# A nanobody against ribonuclease VapC

The target, ribonuclease VapC: MSAAQFLIYTSALARFLRGDAGQYGWDRAAAAGLIATCPVTELEFFYSARSAEDRARGIEDMRLLFGRVPVDDRACDRAWRVQELLTRKGQHRSAGAVDLVVAATAELQGLTLLHRGRDFDCIAAVTGQPLQWYGADPGK

The starting nanobody: QLQLVESGGGLVQAGGSLRLSCTASGSIYIMGWFRQGPGKEREFVAYILRSGRIKYYADSVKGRFTISRDNAKNTLYLQMNSLKSEDTAVYYCAAKEKLSSEYAVWGKGTRVTVSS

Co-folded model of the target and the binder:
């Protein structure tokens, strides 16, 4: 396994790239090689790119800052299963498809999901996977 | 082969300002500033990625120092404002290819002395 310990999710990634990482110590974690992205998160982030040039600069920054982990071959099957478990609890509308796939990727890779979304709380309640809030120290 | 040359160091009174420059012999992905005070270990000051968008500062200098770069000139800058005696050090420019890698290329340093 690589040195990465965290998989960063889209909303946290957006904040990191806008320059607030030092406020919460996440730029030190990135410098230690502890943070990775995955392809689904990157696709979602670059949906909002303003131009091909903006996208290219963002890709370079990501590759300089983060490791990259694949979406596991079984991530969609795991996401499907988690949605079933949430449905039994009446909570399936609390987690979108992308959320489920990213959470499954983190779970299958043994990574803590670095996030700013309430959606992941319900997922973690059924999977037991570790979560870390991106902002100021919510995750003691 | 890749060379880094610092300049702009000198003597300045506390509260004053100074701008350091570092000229690189080629294009570099990540450039940074470090410093070594008398009797101390070398410590990180700031880094900047090639895009210029991503910057990071040590807590001790945040709000007082500004890192920037001019890629057309292969030059890195450190604008130092509100200088304190504890900023007295030899300042080094350094370069690396990825944030998680070690800095592989270093300049010889430029001395900054802050008098009270």
């Amino acid at each position: 396994m690589s040195a990465a310990q965290f998989l960063i999710y889209t909303s946290a990634l957006a904040r990191f790239l806008r320059g607030d990482a030092g406020q919460y110590g996440w730029d030190r974690a990135a410098a230690a090689g502890l943070i990775a992205t995955c392809p689904v998160t990157e696709l979602e982030f670059f949906y909002s790119a303003r131009s091909a040039e903006d996208r290219a600069r963002g890709i370079e920054d990501m590759r300089l800052l983060f490791g990259r982990v694949p979406v596991d071959d079984r991530a969609c099957d795991r996401a499907w299963r988690v949605q079933e478990l949430l449905t039994r609890k009446g909570q399936h509308r609390s987690a979108g498809a992308v959320d489920l796939v990213v959470a499954a990727t983190a779970e299958l890779q043994g990574l803590t999901l670095l996030h700013r979304g309430r959606d992941f709380d319900c997922i973690a309640a059924v999977t037991g996977q570790p979560l870390q809030w991106y902002g100021a120290d919510p995750g003691k | 082969q890749l060379q880094l040359v610092e300049s702009g160091g000198g003597l300045v009174q506390a509260g004053g300002s100074l701008r350091l420059s570092c000229t690189a012999s080629g294009s570099i992905y990540i450039m940074g500033w470090f410093r070594q005070g008398p009797g101390k270990e070398r410590e990180f000051v700031a880094y900047i990625l090639r895009s210029g968008r991503i910057k990071y500062y040590a807590d001790s200098v945040k709000g007082r120092f500004t890192i920037s770069r001019d890629n057309a000139k292969n030059t890195l800058y450190l604008q130092m404002n509100s200088l304190k005696s504890e900023d007295t050090a030899v300042y080094y420019c350094a370069a690396k290819e990825k944030l998680s890698s070690e800095y592989a290329v270093w300049g010889k340093g430029t001395r900054v002395t802050v008098s009270s």

The site is mostly helical. On the target, hydrophobic Leu17, Leu64 and Leu65 lie among acidic Asp27, Asp54, Glu60 and Asp61. Residues are numbered sequentially along each chain, without an antibody numbering scheme.

Every structure and every effect on binding here comes from a computer model's assessment of the interface, and none is measured. Each mutant is made from, and compared with, the best design so far, called the parent.

## The loops around the target's leucines

What happens on changing leucine 49 to tyrosine and serine 100 to leucine? Predicted affinity falls sharply, and the mutant cannot be placed reliably. In the parent, Leu49 rests on target Asp61, Leu64 and Leu65, while Ser100 only grazes the target. Tyrosine may be too bulky here, though either edit could be responsible.

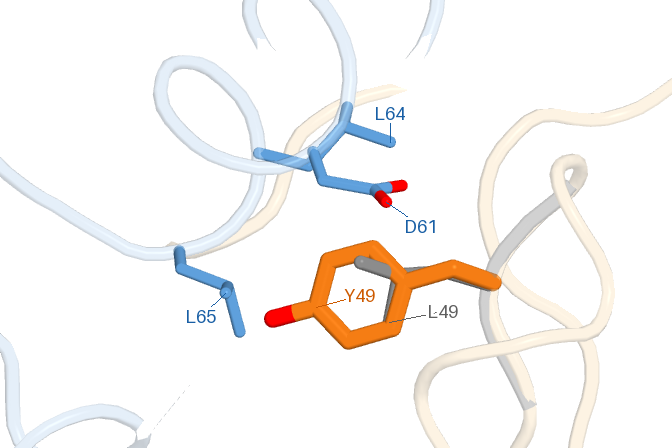
Leucine 49 to tyrosine, overlaid on the parent's pose, with the old side chain gray, the new one orange and target Asp61, Leu64 and Leu65 blue. In every panel, a dashed line is a polar contact in that particular model; the discussion ignores those that don't recur across predictions.

How about tyrosine 29 to lysine with serine 101 to glutamate? The pair is predicted to boost binding, and this mutant becomes the parent. Tyr29 lies against target Glu60 and Leu64, whereas Lys29 keeps only Leu64. Position 101 makes no lasting contact either way. A positive charge may suit the acidic surroundings, but no new contact explains the gain.

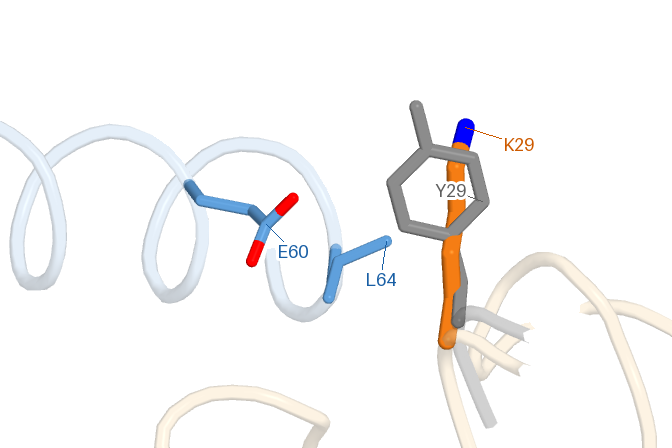
Tyrosine 29 to lysine, beside target Glu60 and Leu64.

What does changing isoleucine 54 to leucine do? It is predicted to be highly damaging. The parent's Ile54 nestles against target Leu17, Asp61 and Leu65, and with leucine no dependable binding mode emerges. The two side chains are isomers, so shape probably matters as well as hydrophobicity.

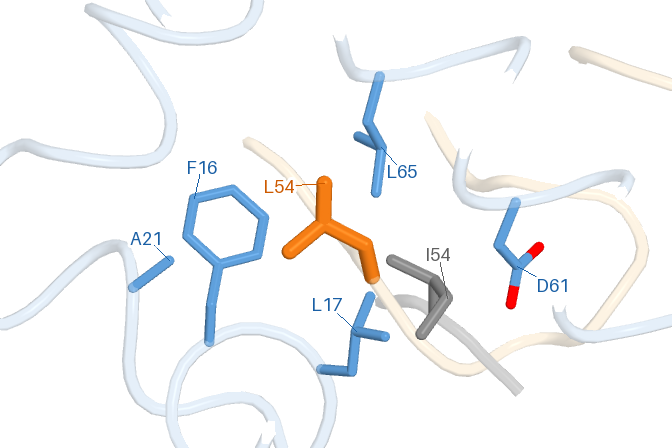
Isoleucine 54 to leucine, with target Leu17, Asp61 and Leu65.

And leucine 49 to isoleucine with isoleucine 54 to methionine? The modelled interface deteriorates severely, leaving the nanobody's placement uncertain. Both original side chains touch target Asp61 and Leu65, so reshaping them together may spoil a shared hydrophobic fit.

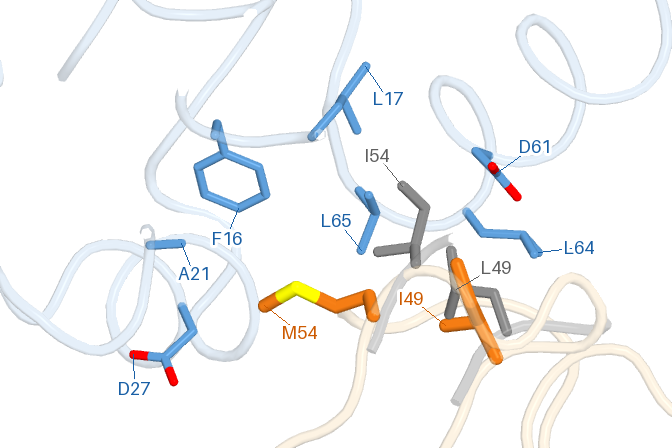
Leucine 49 to isoleucine and isoleucine 54 to methionine, with target Leu17, Asp61, Leu64 and Leu65.

## The acidic patches at target Asp27 and Asp61

How does tyrosine 56 to methionine fare? It is predicted to be beneficial and is carried forward. In the parent, Tyr56 hydrogen-bonds to the backbone of target Phe16 and lies against Phe16, Gly19, Ala21 and Asp27. Met56 retains only Ala21 and Asp27. A flexible chain may settle more easily here, though the contacts alone do not account for the improvement.

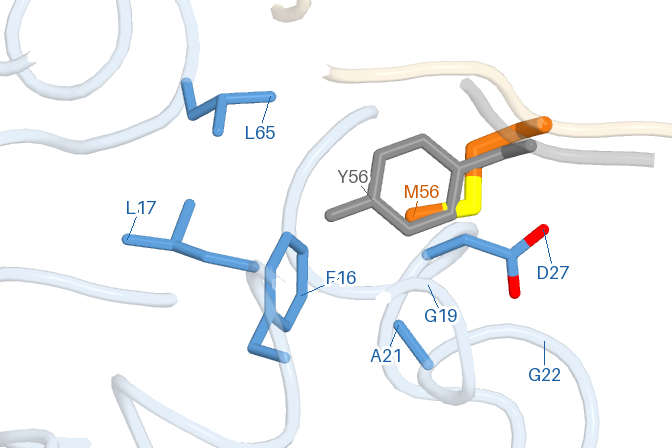
Tyrosine 56 to methionine, near target Phe16, Gly19, Ala21 and Asp27.

What follows from serine 51 to glutamate plus methionine 56 to isoleucine? Together they are predicted to diminish binding greatly, and no convincing complex forms. Binder Ser51 touches target Arg57 and hydrogen-bonds to Asp61, which would plausibly repel a glutamate. Branched isoleucine may also fit poorly by target Ala21 and Asp27.

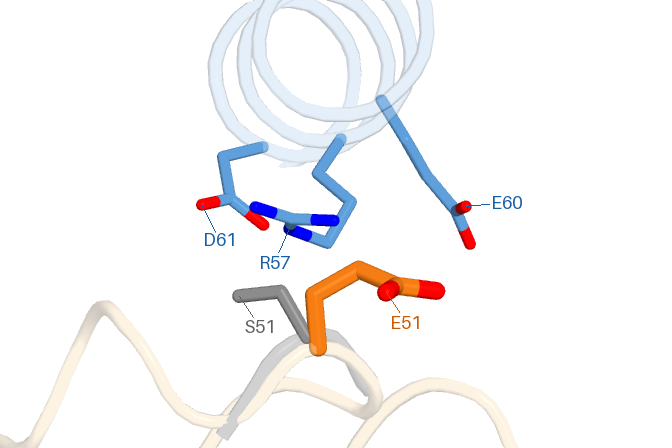
Serine 51 to glutamate, with target Arg57, Glu60 and Asp61.

## Along the target helix from Asp54 to Leu65

What if isoleucine 30 goes to leucine and lysine 98 to isoleucine? Predicted affinity drops steeply. Both parent residues lean on target Leu64, and the mutant has no trustworthy pose. Altered branching around that leucine is a possible cause, but the edits cannot be separated.

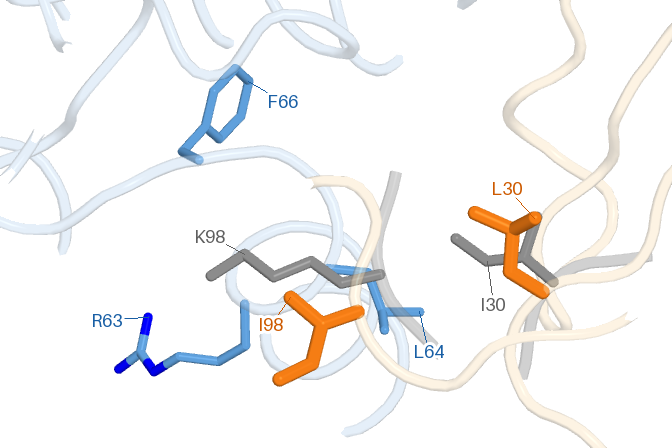
Isoleucine 30 to leucine and lysine 98 to isoleucine, with target Arg63, Leu64 and Phe66.

What is the effect of arginine 53 to leucine with serine 100 to isoleucine? This mutant is predicted to be strongly deleterious, and its position is unresolved. Binder Arg53 forms a salt bridge with target Asp54, despite the like charges of target Arg50 and Arg57 nearby. Leucine cannot make that bridge, and Ile100 may crowd target Ala30 to Gly33, which serine merely brushes.

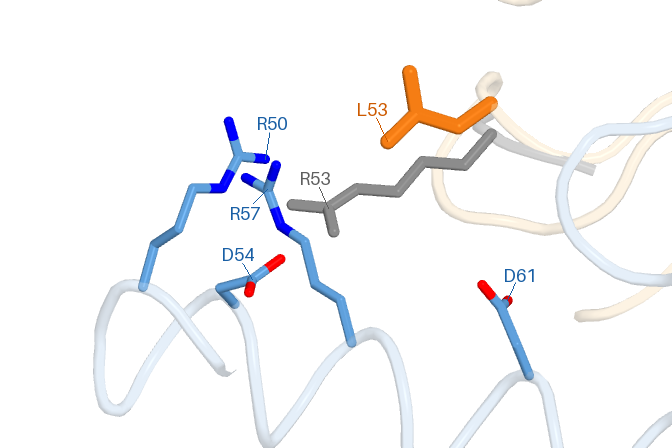
Arginine 53 to leucine, overlaid on the parent's pose, with target Arg50, Asp54, Arg57 and Asp61.

What about lysine 98 to glycine? Predicted affinity falls. Lys98 packs against target Leu64, which glycine hardly reaches. The binder's neighbouring Leu99 also loses its contact with target Ala30 and its backbone hydrogen bond to Leu64, suggesting that glycine loosens the loop.

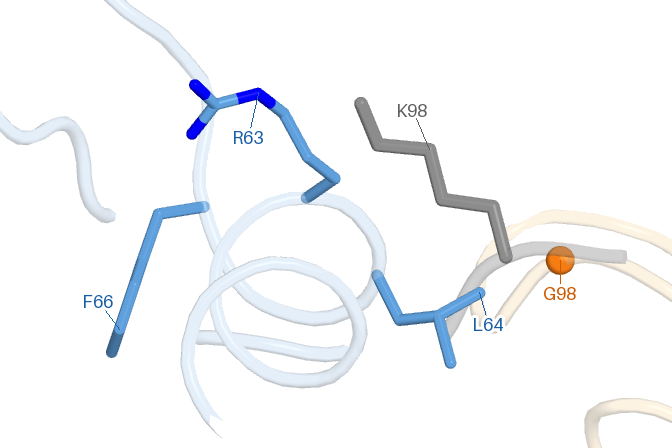
Lysine 98 to glycine, near target Arg63, Leu64 and Phe66.

How do arginine 53 to tyrosine and isoleucine 54 to tyrosine perform together? They are predicted to be very damaging. Both rings find contacts, including target Leu17 and Asp61, but the salt bridge to Asp54 disappears. Target Leu64 also loses its packing with binder Ile30 and Lys98 and its hydrogen bond with Leu99. The rings may gain local contact at the other loops' expense.

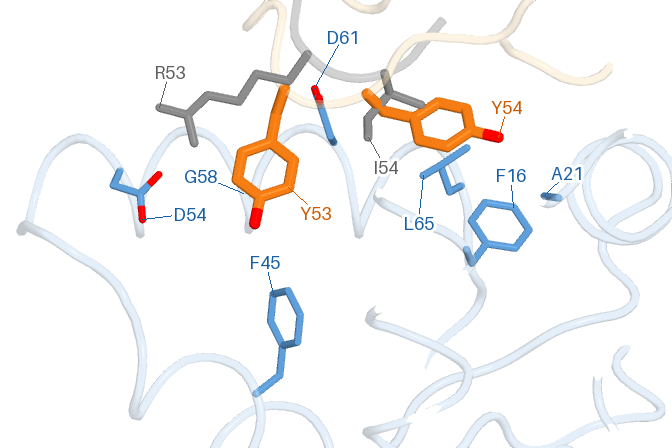
Arginine 53 and isoleucine 54 to tyrosines, with target Phe16, Asp54, Gly58, Asp61 and Leu65.

What comes of changing the binder's arginine 50 to lysine? Predicted affinity falls a long way. Both residues form a salt bridge with target Glu60, so the contacts leave the loss unexplained. Arginine's broad guanidinium group may offer a geometry that lysine cannot match.

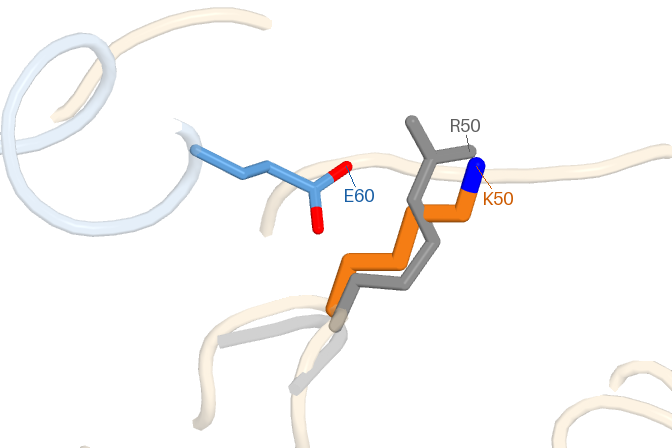
Arginine 50 to lysine, opposite target Glu60.

And leucine 49 to proline with leucine 99 to proline? The modelled interface deteriorates greatly, and the nanobody shifts. Pro49 loses target Asp61, while Pro99, which has no amide hydrogen, lacks the backbone bond to target Leu64. Binder Phe44 and Tyr47 now reach target Ala31, but the salt bridges to Glu60 and Asp54 are gone.

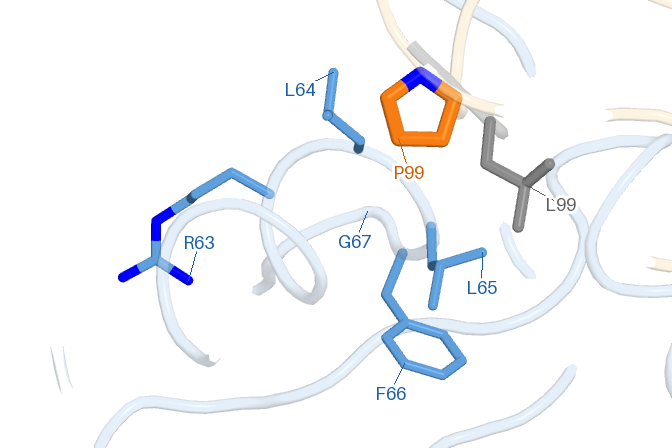
Leucine 99 to proline, with the parent overlaid on the new pose beside target Arg63 to Gly67.

What happens with arginine 50 to histidine and lysine 98 to leucine? The pair is predicted to diminish binding severely, with no credible docking. Histidine, shorter and mostly uncharged, is unlikely to keep the bridge to target Glu60. Leucine may also sit differently from lysine on target Leu64.

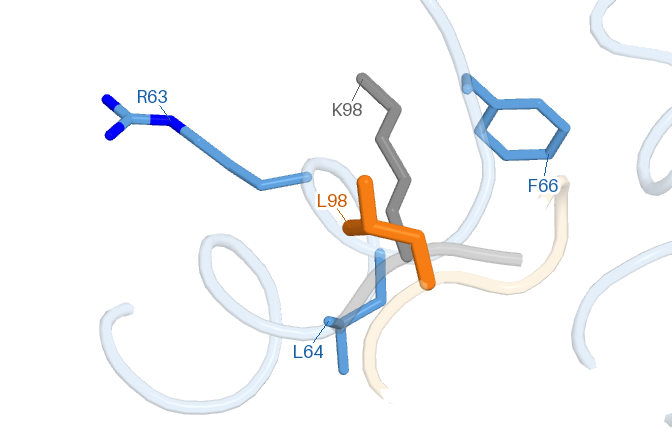
Lysine 98 to leucine, with target Arg63, Leu64 and Phe66.

## The edge by target Ala21 and Asp27

How does methionine 56 to tyrosine fare alongside glutamate 102 to proline? The combination is predicted to be deleterious. Tyr56 regains its hydrogen bond to the backbone of target Phe16, and position 102 has no stable contact before or after. This agrees with the earlier preference for methionine, although proline could also strain its own loop.

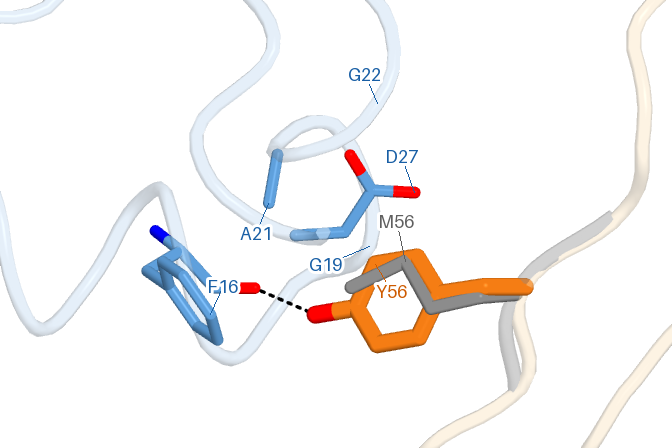
Methionine 56 to tyrosine, near target Phe16, Ala21 and Asp27.

What about methionine 56 to lysine with glutamate 101 to serine? Predicted affinity rises, making this mutant the parent. Lys56 gives up target Ala21 but stays against Asp27, while position 101 still has no regular partner. Charge attraction to Asp27 is plausible, though no salt bridge appears and neither edit is tested alone.

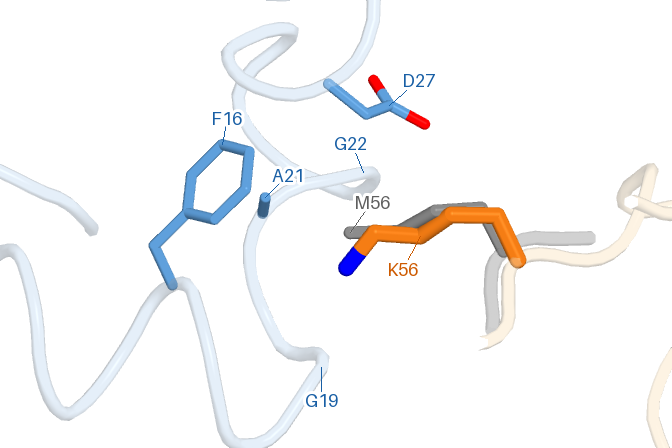
Methionine 56 to lysine, near target Phe16, Ala21 and Asp27.

## Around target Leu64

What does lysine 29 to leucine do? It is predicted to be highly deleterious. Lys29 rests on target Leu64, and the mutant finds no settled orientation. Tyrosine and lysine both support a complex, so this position may need their longer reach or polar tips.

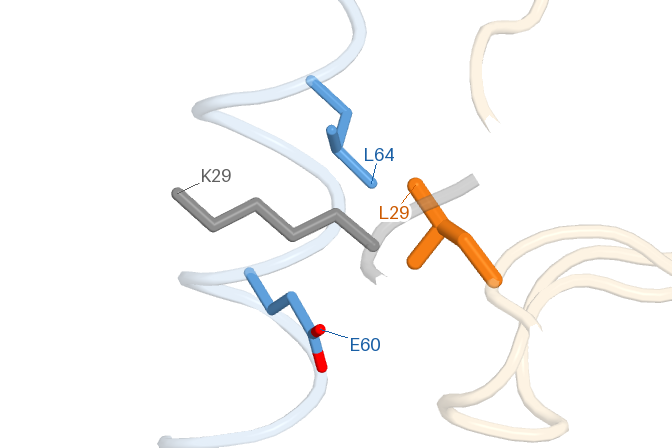
Lysine 29 to leucine, beside target Glu60 and Leu64.

What if serine 51 goes to histidine and leucine 99 to tyrosine? Predicted affinity plunges, and the pose becomes unreliable. The parent's Ser51 hydrogen-bonds to target Asp61, and its Leu99 fits among target Ala30, Ala31 and Leu65. Either space may be too tight for a ring.

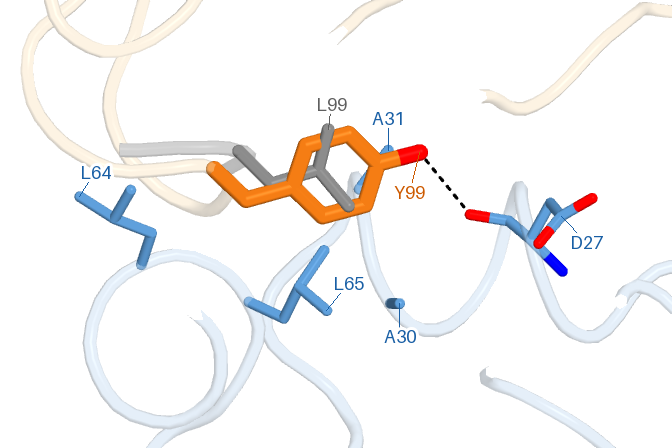
Leucine 99 to tyrosine, with target Ala30, Ala31, Leu64 and Leu65.

How does isoleucine 30 to proline turn out? The modelled interface deteriorates drastically, with no well-defined arrangement. Ile30 presses against target Leu64, and proline may both remove that packing and distort the backbone.

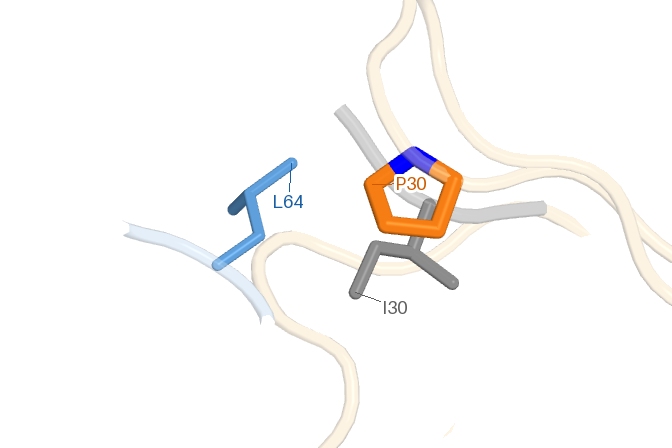
Isoleucine 30 to proline, next to target Leu64.

## The whole interface

The best design overall: QLQLVESGGGLVQAGGSLRLSCTASGSIKIMGWFRQGPGKEREFVAYILRSGRIKKYADSVKGRFTISRDNAKNTLYLQMNSLKSEDTAVYYCAAKEKLSSEYAVWGKGTRVTVSS

It differs from the start by tyrosine 29 to lysine and tyrosine 56 to lysine, with position 101 back at serine. Its predicted binding is far better than the starting design's, and its interface is modelled with confidence.

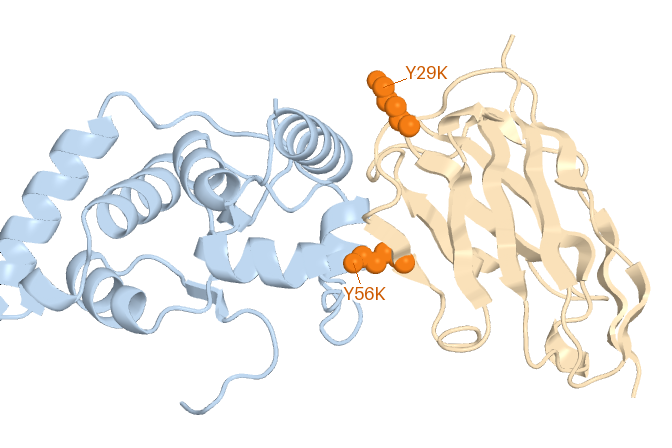
The final complex, with the target pale blue, the binder pale orange and the side chains that differ from the start as orange spheres.

The predictions favor a binder that covers the target's leucines with closely fitting aliphatic side chains: Ile30, Leu49, Ile54 and Leu99, the last also bonding to target Leu64 through its backbone. Around this core, they favor partners for the target's acids: binder Arg50 for Glu60, small Ser51 for Asp61, and Arg53 for Asp54 and Asp61. Lysine is the preferred residue among those tried at binder positions 29 and 98, against target Leu64, and at 56, against target Asp27. In the final model, Lys98 also hydrogen-bonds to the target backbone at Arg63 and Phe66.

The predictions disfavor rings in the core, proline or glycine in the contacting loops, and an acid facing target Asp61, although much of that evidence comes from paired edits. Even conservative edits call for caution, since isoleucine 54 to leucine and arginine 50 to lysine are each predicted to weaken binding greatly.